Fitting a minibinder to a strand of a MOSC domain protein

A phenylalanine stood on a loop of the target, close to a short strand that ran on into a leucine and an asparagine. This patch belonged to a MOSC domain-containing protein from an Acidobacteriota bacterium, and a 64-residue minibinder was mutated against it, round by round. All structures and binding changes here came from a model's predictions of each variant's interface, and none was measured.

The target sequence, possibly a single domain of the protein: MLIEVGHVEAIFRYPVKSMSGERLEAANLGWYGLEGDRRLAFRRLDNRSGMPWLTASKLPDLLLFAPQDGAPGEVPSQIRTPDGEDMPVFGEDLAAEIGRRYGAPVQMMQLNHGIFDEASISVIASDTVREIGRLAGLSLDVRRFRPNILVRLQRPVPFHEDEWVVGVLSFGEGDDAPLLPSLCATSAARW

The starting binder: MRSYRLKGYTVRVDDDFRVRDVRADDDGDDLDFNPRRRPDGRTLVVKVPDPRRGRDVELEVRDD

A model of the two together, with the target as the first chain:
């Protein structure tokens, strides 16, 4: 028996690993997560570890780069730099700019399955963001946590989503499901 | 969707001449890739790192 715990408040997608994201009104859930999410990442060309990906922990400036609108479900064609310049996503100019900032050569890669070391979909409750902000004395932007789904709980208990680690969380209307689930900003969340 | 077999890989390209995936022919592995369109708009250069086979390949796809 699933119990309704709240509603989808917002949906976010982050086409490029560690770059800024975009808010969506609706999205499709595929076999490897939210469609179009984290399909691109820079590979560090001089890296020999099992984790070759450039991340914001290695280059915090990545968070300032913004994928530009592509067709829904498509990879973006351009990235806006912090200086407001648009560069082709797979072009050498962008790779050179990122490599210059990082200090070593990089290459943008289109990934066949997304990045394997992350959960397919990240969910956070709005009350959790608010409580973290209260404890830190700040009003925090939810995108700082890079969630795919922001849920507003019927019972506003901070960190309630920590209880969802073991179990099934479903989105949508009762048993009326398509082959590939779709969700929108008002979809019910049920545990 | 069109398929191109090049150097032991199959490159699938959609109707907008964009690479959708690259697969190794010998075992069916999907591979990560870097696609670049040449200025003529009719040629794709697809770089494919393939560490399982110890090689990096460059595939050239031309729009017919």
């Amino acid at each position: 028996m699933l119990i309704e715990v709240g509603h989808v408040e917002a949906i976010f997608r982050y086409p490029v690993k560690s770059m800024s994201g975009e808010r969506l009104e609706a999205a499709n859930l595929g076999w490897y997560g939210l469609e179009g999410d984290r399909r691109l990442a820079f590979r560090r060309l001089d890296n020999r570890s099992g984790m070759p990906w450039l991340t914001a922990s290695k280059l915090p400036d990545l968070l300032l780069f913004a994928p530009q609108d592509g067709a829904p479900g498509e990879v973006p064609s351009q990235i806006r730099t912090p200086d407001g310049e648009d560069m082709p996503v797979f072009g050498e100019d962008l790779a050179a700019e990122i490599g210059r900032r990082y200090g070593a050569p990089v290459q943008m890669m289109q990934l066949n399955h997304g990045i394997f070391d992350e959960a397919s979909i990240s969910v956070i409750a709005s009350d959790t963001v608010r409580e973290i902000g209260r404890l830190a004395g700040l009003s925090l932007d939810v995108r700082r946590f890079r969630p795919n789904i922001l849920v507003r709980l019927q019972r506003p208990v901070p960190f309630h989503e920590d209880e969802w680690v073991v179990g099934v969380l479903s989105f949508g209307e009762g048993d009326d499901a398509p082959l590939l689930p779709s969700l929108c900003a008002t979809s019910a969340a049920r545990w | 969707m069109r398929s191109y077999r090049l150097k032991g890989y199959t490159v699938r390209v959609d109707d907008d001449f964009r690479v959708r995936d690259v697969r190794a022919d010998d075992d069916g592995d999907d591979l990560d890739f870097n696609p670049r369109r040449r200025p003529d708009g009719r040629t794709l250069v697809v770089k494919v790192p393939d560490p399982r086979r110890g090689r990096d390949v460059e595939l050239e796809v031309r729009d017919d």

The phenylalanine was the target's F90, and the binder's P35 rested against it. Binder F33 paired backbone to backbone with target Q110, binder N34 hydrogen-bonded to the backbone of target M108, and binder D32 lay on target L111. Further out, the binder's R18 and R20 formed salt bridges with the target's E74. Every mutation below was made in the binder.

Round 1 combined R20→E, D30→F, F33→Q and P35→N, and predicted affinity was far lower than for the starting design. The model could not place this variant reliably. The mutations put an acid where arginine had paired with target E74, and polar amides where rings had covered target Q110 and F90. Any of these could have hurt, as could the bulkier residue at 30.

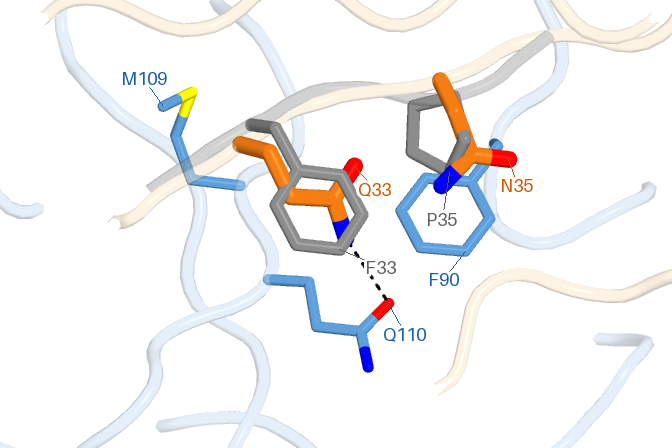
Binder mutations F33→Q and P35→N near target F90, M109 and Q110, with old side chains in gray, new ones in orange and target residues in blue. Each close-up shows one of several predicted models, with close polar atoms joined by dashes; the text counts only contacts that most of the models share.

Round 2 tried L31→F, D32→N, N34→Y and P35→I, which together were predicted to diminish binding sharply. Again no dependable structure emerged. The original residues had run along the target from N112 and L111 to M108 and F90, so much of the contact strip changed at once and no single mutation could be blamed.

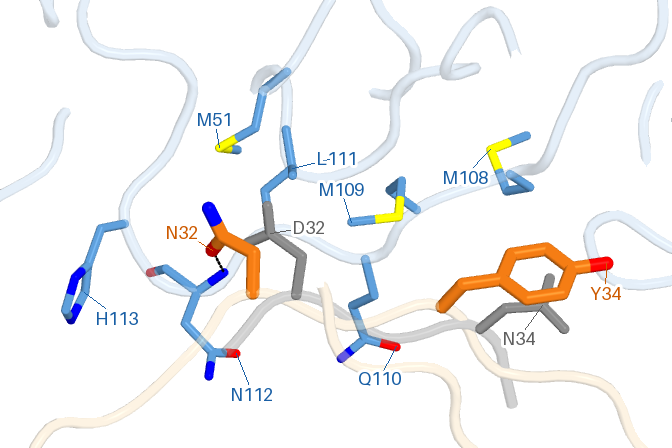
Binder D32→N and N34→Y beside target M51 and the stretch from M108 to H113.

In round 3, P35→D alone gave a binder that was predicted to bind far more weakly, with its position on the target left uncertain. Proline had laid a nonpolar ring against target F90. Aspartate offered a short, charged side chain that prefers water, probably a poor partner for an aromatic face, and it also removed proline's restraint on the backbone.

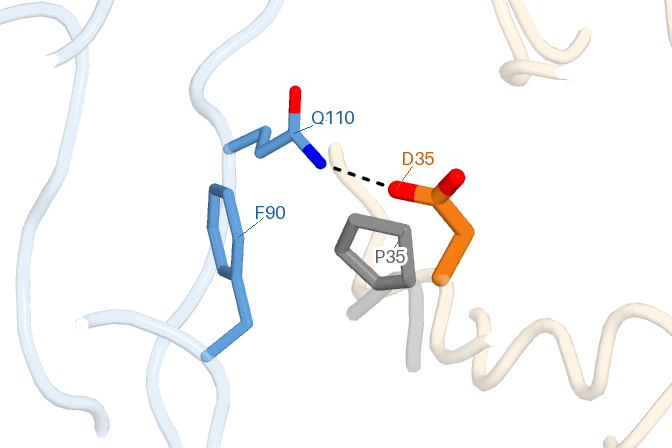
Binder P35→D with target F90 and Q110.

Round 4 tested P35→K, and predicted affinity was lower. Lysine still leaned on target F90 and added a hydrogen bond to target Q110, while a salt bridge appeared between binder D56 and target R43. Its long carbon chain may explain why it fared less badly than aspartate, but the extra polar contacts did not make up for replacing the compact, rigid proline.

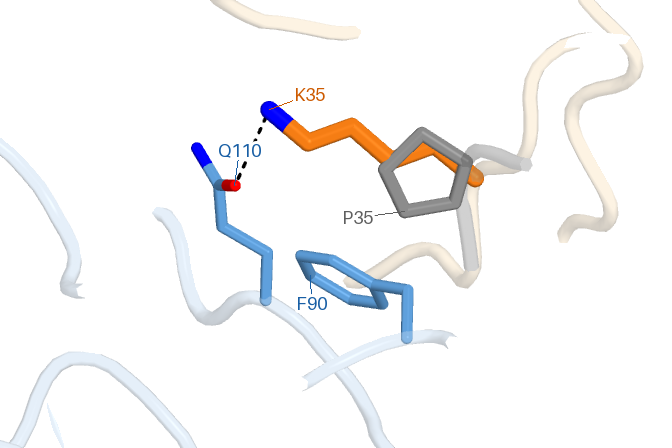
Binder P35→K next to target F90 and Q110.

Round 5 made K47→T, which was predicted to boost binding and became the running best. Lysine had only grazed target Q107, and threonine lightly brushed target R43, Q107 and M109. The clearer changes were elsewhere: binder N34 settled on target M109, the bridge from binder D56 to target R43 formed, and binder R18 let go of target E74. Removing a long, positive side chain near R43 may have eased the approach, though the faint contacts at 47 did not establish that.

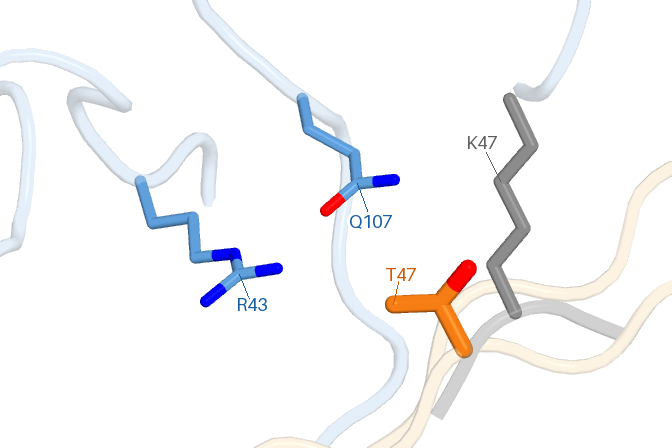
Binder K47→T with target R43 and Q107.

With D32→A in round 6, predicted affinity was higher than for the running best, so the mutation was carried forward alongside T47. Aspartate had packed on target L111 and hydrogen-bonded to target N112. Alanine kept only the packing, and the backbone of binder R20 picked up a bond to N112. A small nonpolar group likely suited the leucine better than a charge did, even at the price of aspartate's hydrogen bonds.

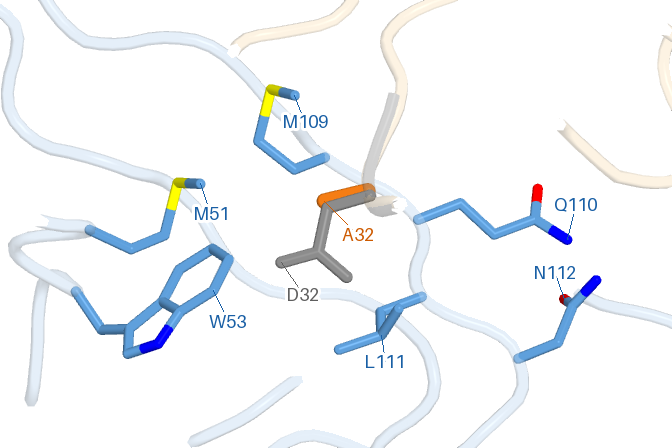
Binder D32→A among target M51, W53, M109, Q110, L111 and N112.

Round 7 introduced F33→L, and the variant was predicted to bind much more weakly. Phenylalanine had both paired with the backbone of target Q110 and packed against that residue. With leucine, the model found no trustworthy arrangement. Since both side chains are hydrophobic, the broad, flat shape of the ring seemed to matter.

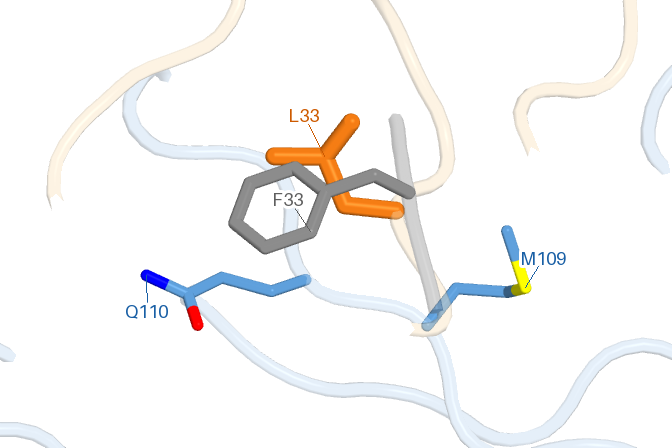
Binder F33→L, with the variant laid onto the earlier design's pose, beside target M109 and Q110.

Round 8 brought R20→Q, D21→R, D30→L and N34→V, a set predicted to diminish binding greatly. The binder shifted on the target. Its R21 reached target F90 and Q110, its L30 lay on M109 and L111, and its V34 packed on F90 and M108. However, binder A32 left L111, binder F33 lost its hold on Q110, and position 20 lost its links to target E74 and N112. The new contacts apparently could not replace the original alignment.

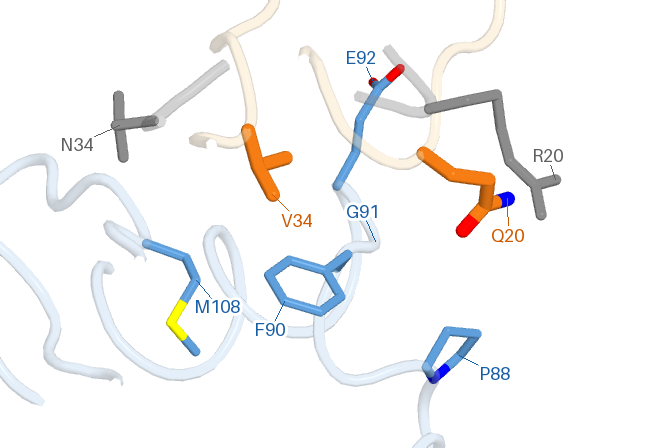
Binder N34→V and R20→Q, with the old binder laid onto the new pose, near target P88, F90, G91, E92 and M108.

In round 9, the mutations were G8→D, F33→Y, P35→V and T47→D, and predicted affinity came out lower. Tyrosine preserved the pairing and packing with target Q110 and added hydrogen bonds to Q110 and N112, while valine still touched target F90. Neither new aspartate made a lasting contact. Meanwhile binder N34 slipped off target M109, and binder R20 lost target E74 and N112. An aromatic ring at 33 was compatible with the strand pairing, but the source of the loss remained unclear.

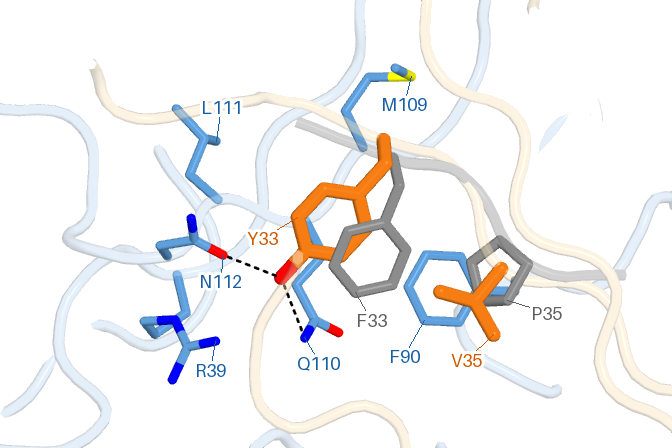
Binder F33→Y and P35→V with target R39, F90, M109, Q110, L111 and N112.

Round 10 tested A32→F, which was predicted to bind more weakly than the running best. Where alanine had touched target L111, phenylalanine reached target M51, W53 and I115 as well. That looked like an attractive hydrophobic pocket, and the contacts alone did not explain the result. Perhaps the ring fitted only with some strain on the neighboring strand pairing.

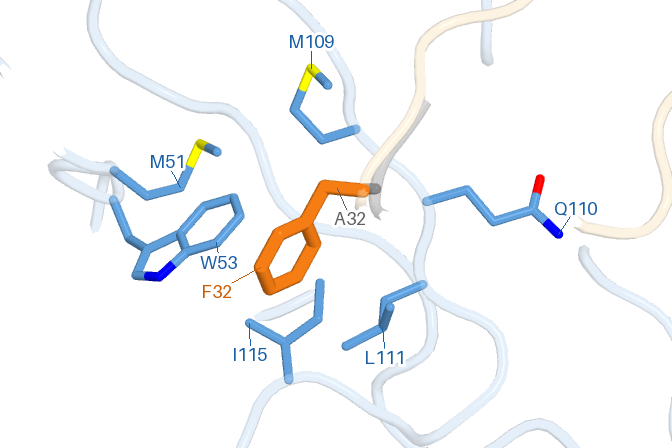
Binder A32→F against target M51, W53, M109, Q110, L111 and I115.

Round 11 combined A32→Q, R36→S, P49→L and D56→S, and predicted affinity fell a long way. Glutamine brought a polar group against target W53 and L111. Leucine kept proline's packing on target R43 and M109 but not on M51. Serine at 36 gave up a slight touch on target E92, and serine at 56 gave up the salt bridge to R43. That lost bridge and the larger residue at 32 were plausible causes, which this round could not separate.

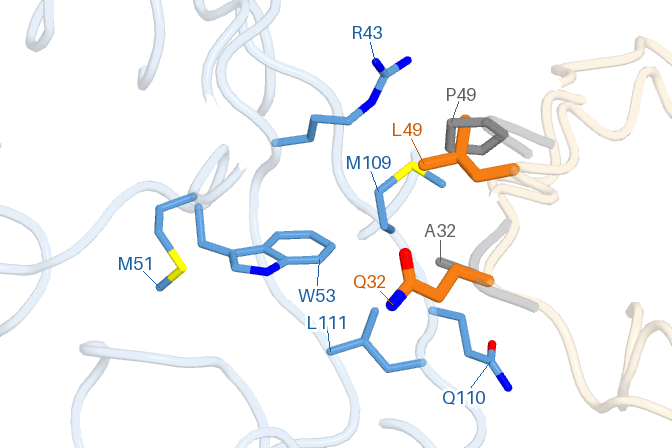
Binder A32→Q and P49→L near target R43, M51, W53, M109, Q110 and L111.

R20→V, in round 12, left predicted affinity essentially unchanged, and the running best stayed as it was. Valine lost the salt bridge to target E74 but kept the backbone hydrogen bond to target N112, which needs no particular side chain. The bridge evidently added little, as is common for charge pairs exposed to water.

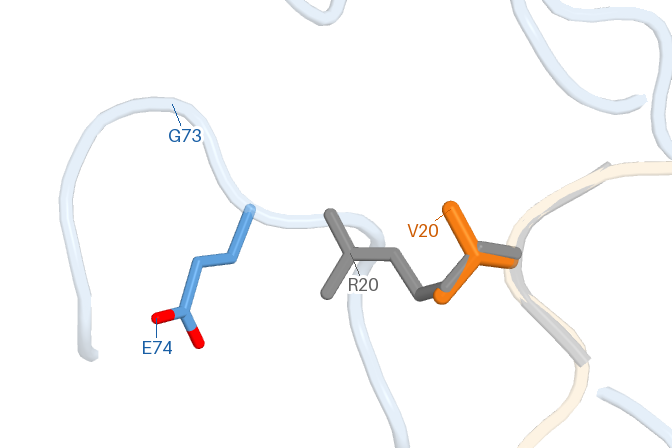
Binder R20→V with target G73 and E74.

Round 13 made D30→Y, A32→M, F33→T and N34→L, and the result was predicted to bind far more weakly. No reliable complex was modelled. The mutations removed the aspartate that had bonded to the backbone of target N112 and H113, enlarged position 32, took the ring off target Q110 and replaced the asparagine beside target M108. Earlier single mutations made 32 and 33 suspects, without clearing the other two.

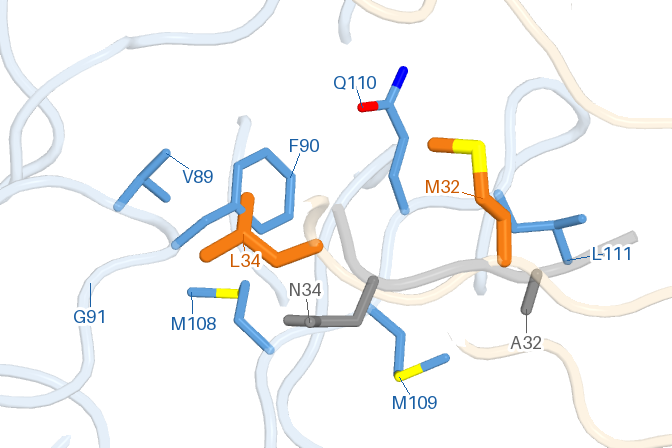
Binder N34→L and A32→M, with the variant laid onto the earlier design's pose, near target V89 to G91 and M108 to L111.

Round 14 joined S3→E, R12→E, R20→V and P49→A. They were predicted to boost binding, and all four entered the running best. Positions 3 and 12 had no stable target contact before or after. Valine again kept the backbone bond to target N112, and binder D21 gained a hydrogen bond to the same residue. Alanine only skimmed target R43 and M109, where proline had packed on both and on M51. Because R20→V alone had been neutral, the gain probably involved the other mutations, perhaps through a more negative charge or a looser fit at 49, but the contacts did not settle it.

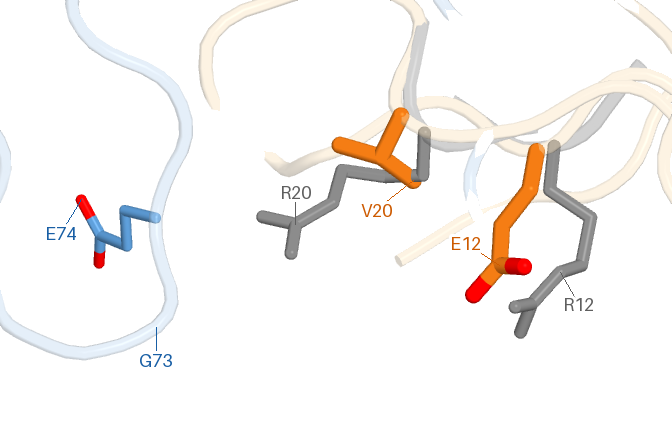
Binder R20→V and R12→E, shown with target G73 and E74.

Round 15 returned to F33→L in this new background, and predicted affinity was much lower. Leucine kept the backbone pairing with target Q110 but packed on target N112 instead. Binder V22 and L31 took over the hydrogen bonding to N112 from V20 and D21, and binder A32 came off target L111. This suggested that the phenylalanine ring helped to seat its neighbors, which the backbone bond could not do alone.

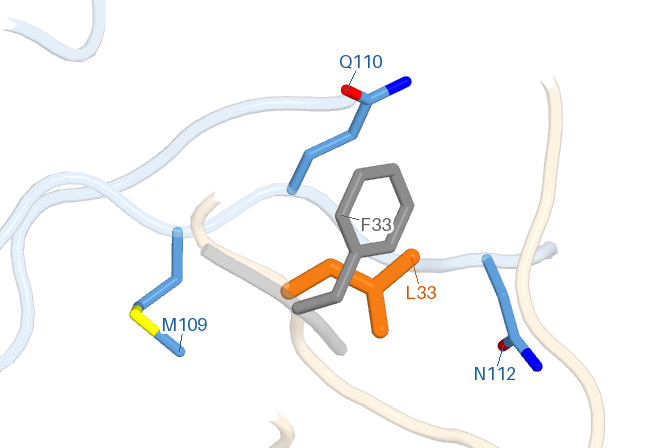
Binder F33→L with target M109, Q110 and N112.

Round 16 tried L31→M, A32→V, P35→I and T47→I, and they were predicted to diminish binding severely. The model gave no convincing placement. Binder A32 had fitted against target M109 and L111, and P35 against target F90, while L31 and T47 had made only glancing contacts. Bulkier branched side chains may have crowded these spots, although no individual cause was isolated.

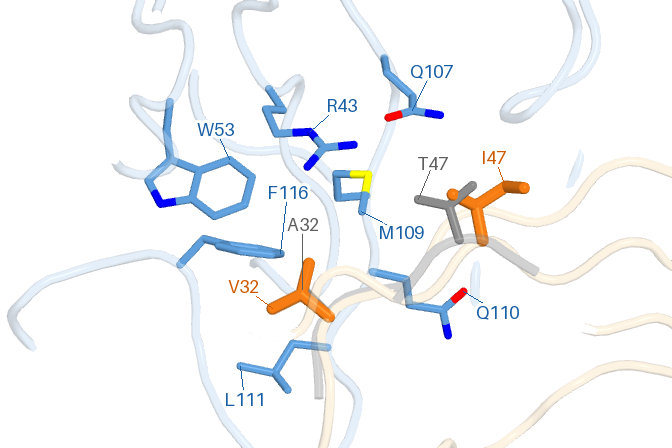
Binder A32→V and T47→I among target R43, W53, Q107, M109, Q110, L111 and F116.

The best design overall came from round 14 and carried S3→E, R12→E, R20→V, D32→A, K47→T and P49→A. It was predicted to bind far more tightly than the starting design, with a confidently modelled interface.

Its sequence: MREYRLKGYTVEVDDDFRVVDVRADDDGDDLAFNPRRRPDGRTLVVTVADPRRGRDVELEVRDD

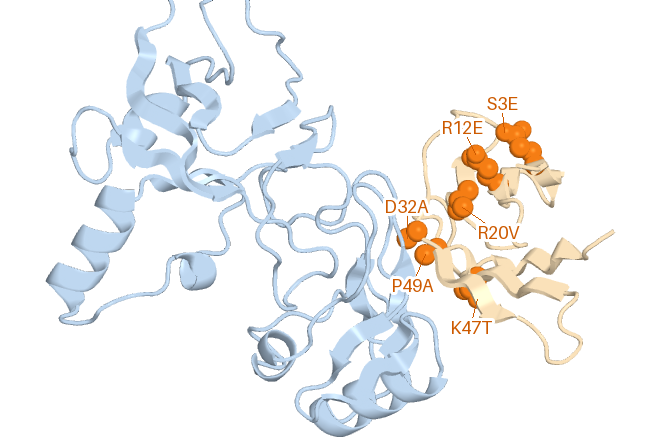
The whole final complex, with the target in pale blue, the binder in pale orange and the side chains that differ from the start as orange spheres.

For this target, the predictions favored an interface carried by binder positions 32 to 35. They preferred a small, nonpolar alanine at 32 against target M109 and L111, a phenylalanine at 33 paired with and packed on Q110, and a proline at 35 against F90. Asparagine at 34 lay on Q107 and bonded to the backbone of M108, though it was never mutated alone. Around this core, the binder's backbone at 20 and its D21 held target N112, its D56 paired with target R43, and threonine did better than lysine at 47. The salt bridges to target E74 appeared dispensable. The predictions argued against a charge at 35, aspartate or a bulky ring at 32, leucine at 33, and changing several core residues at once.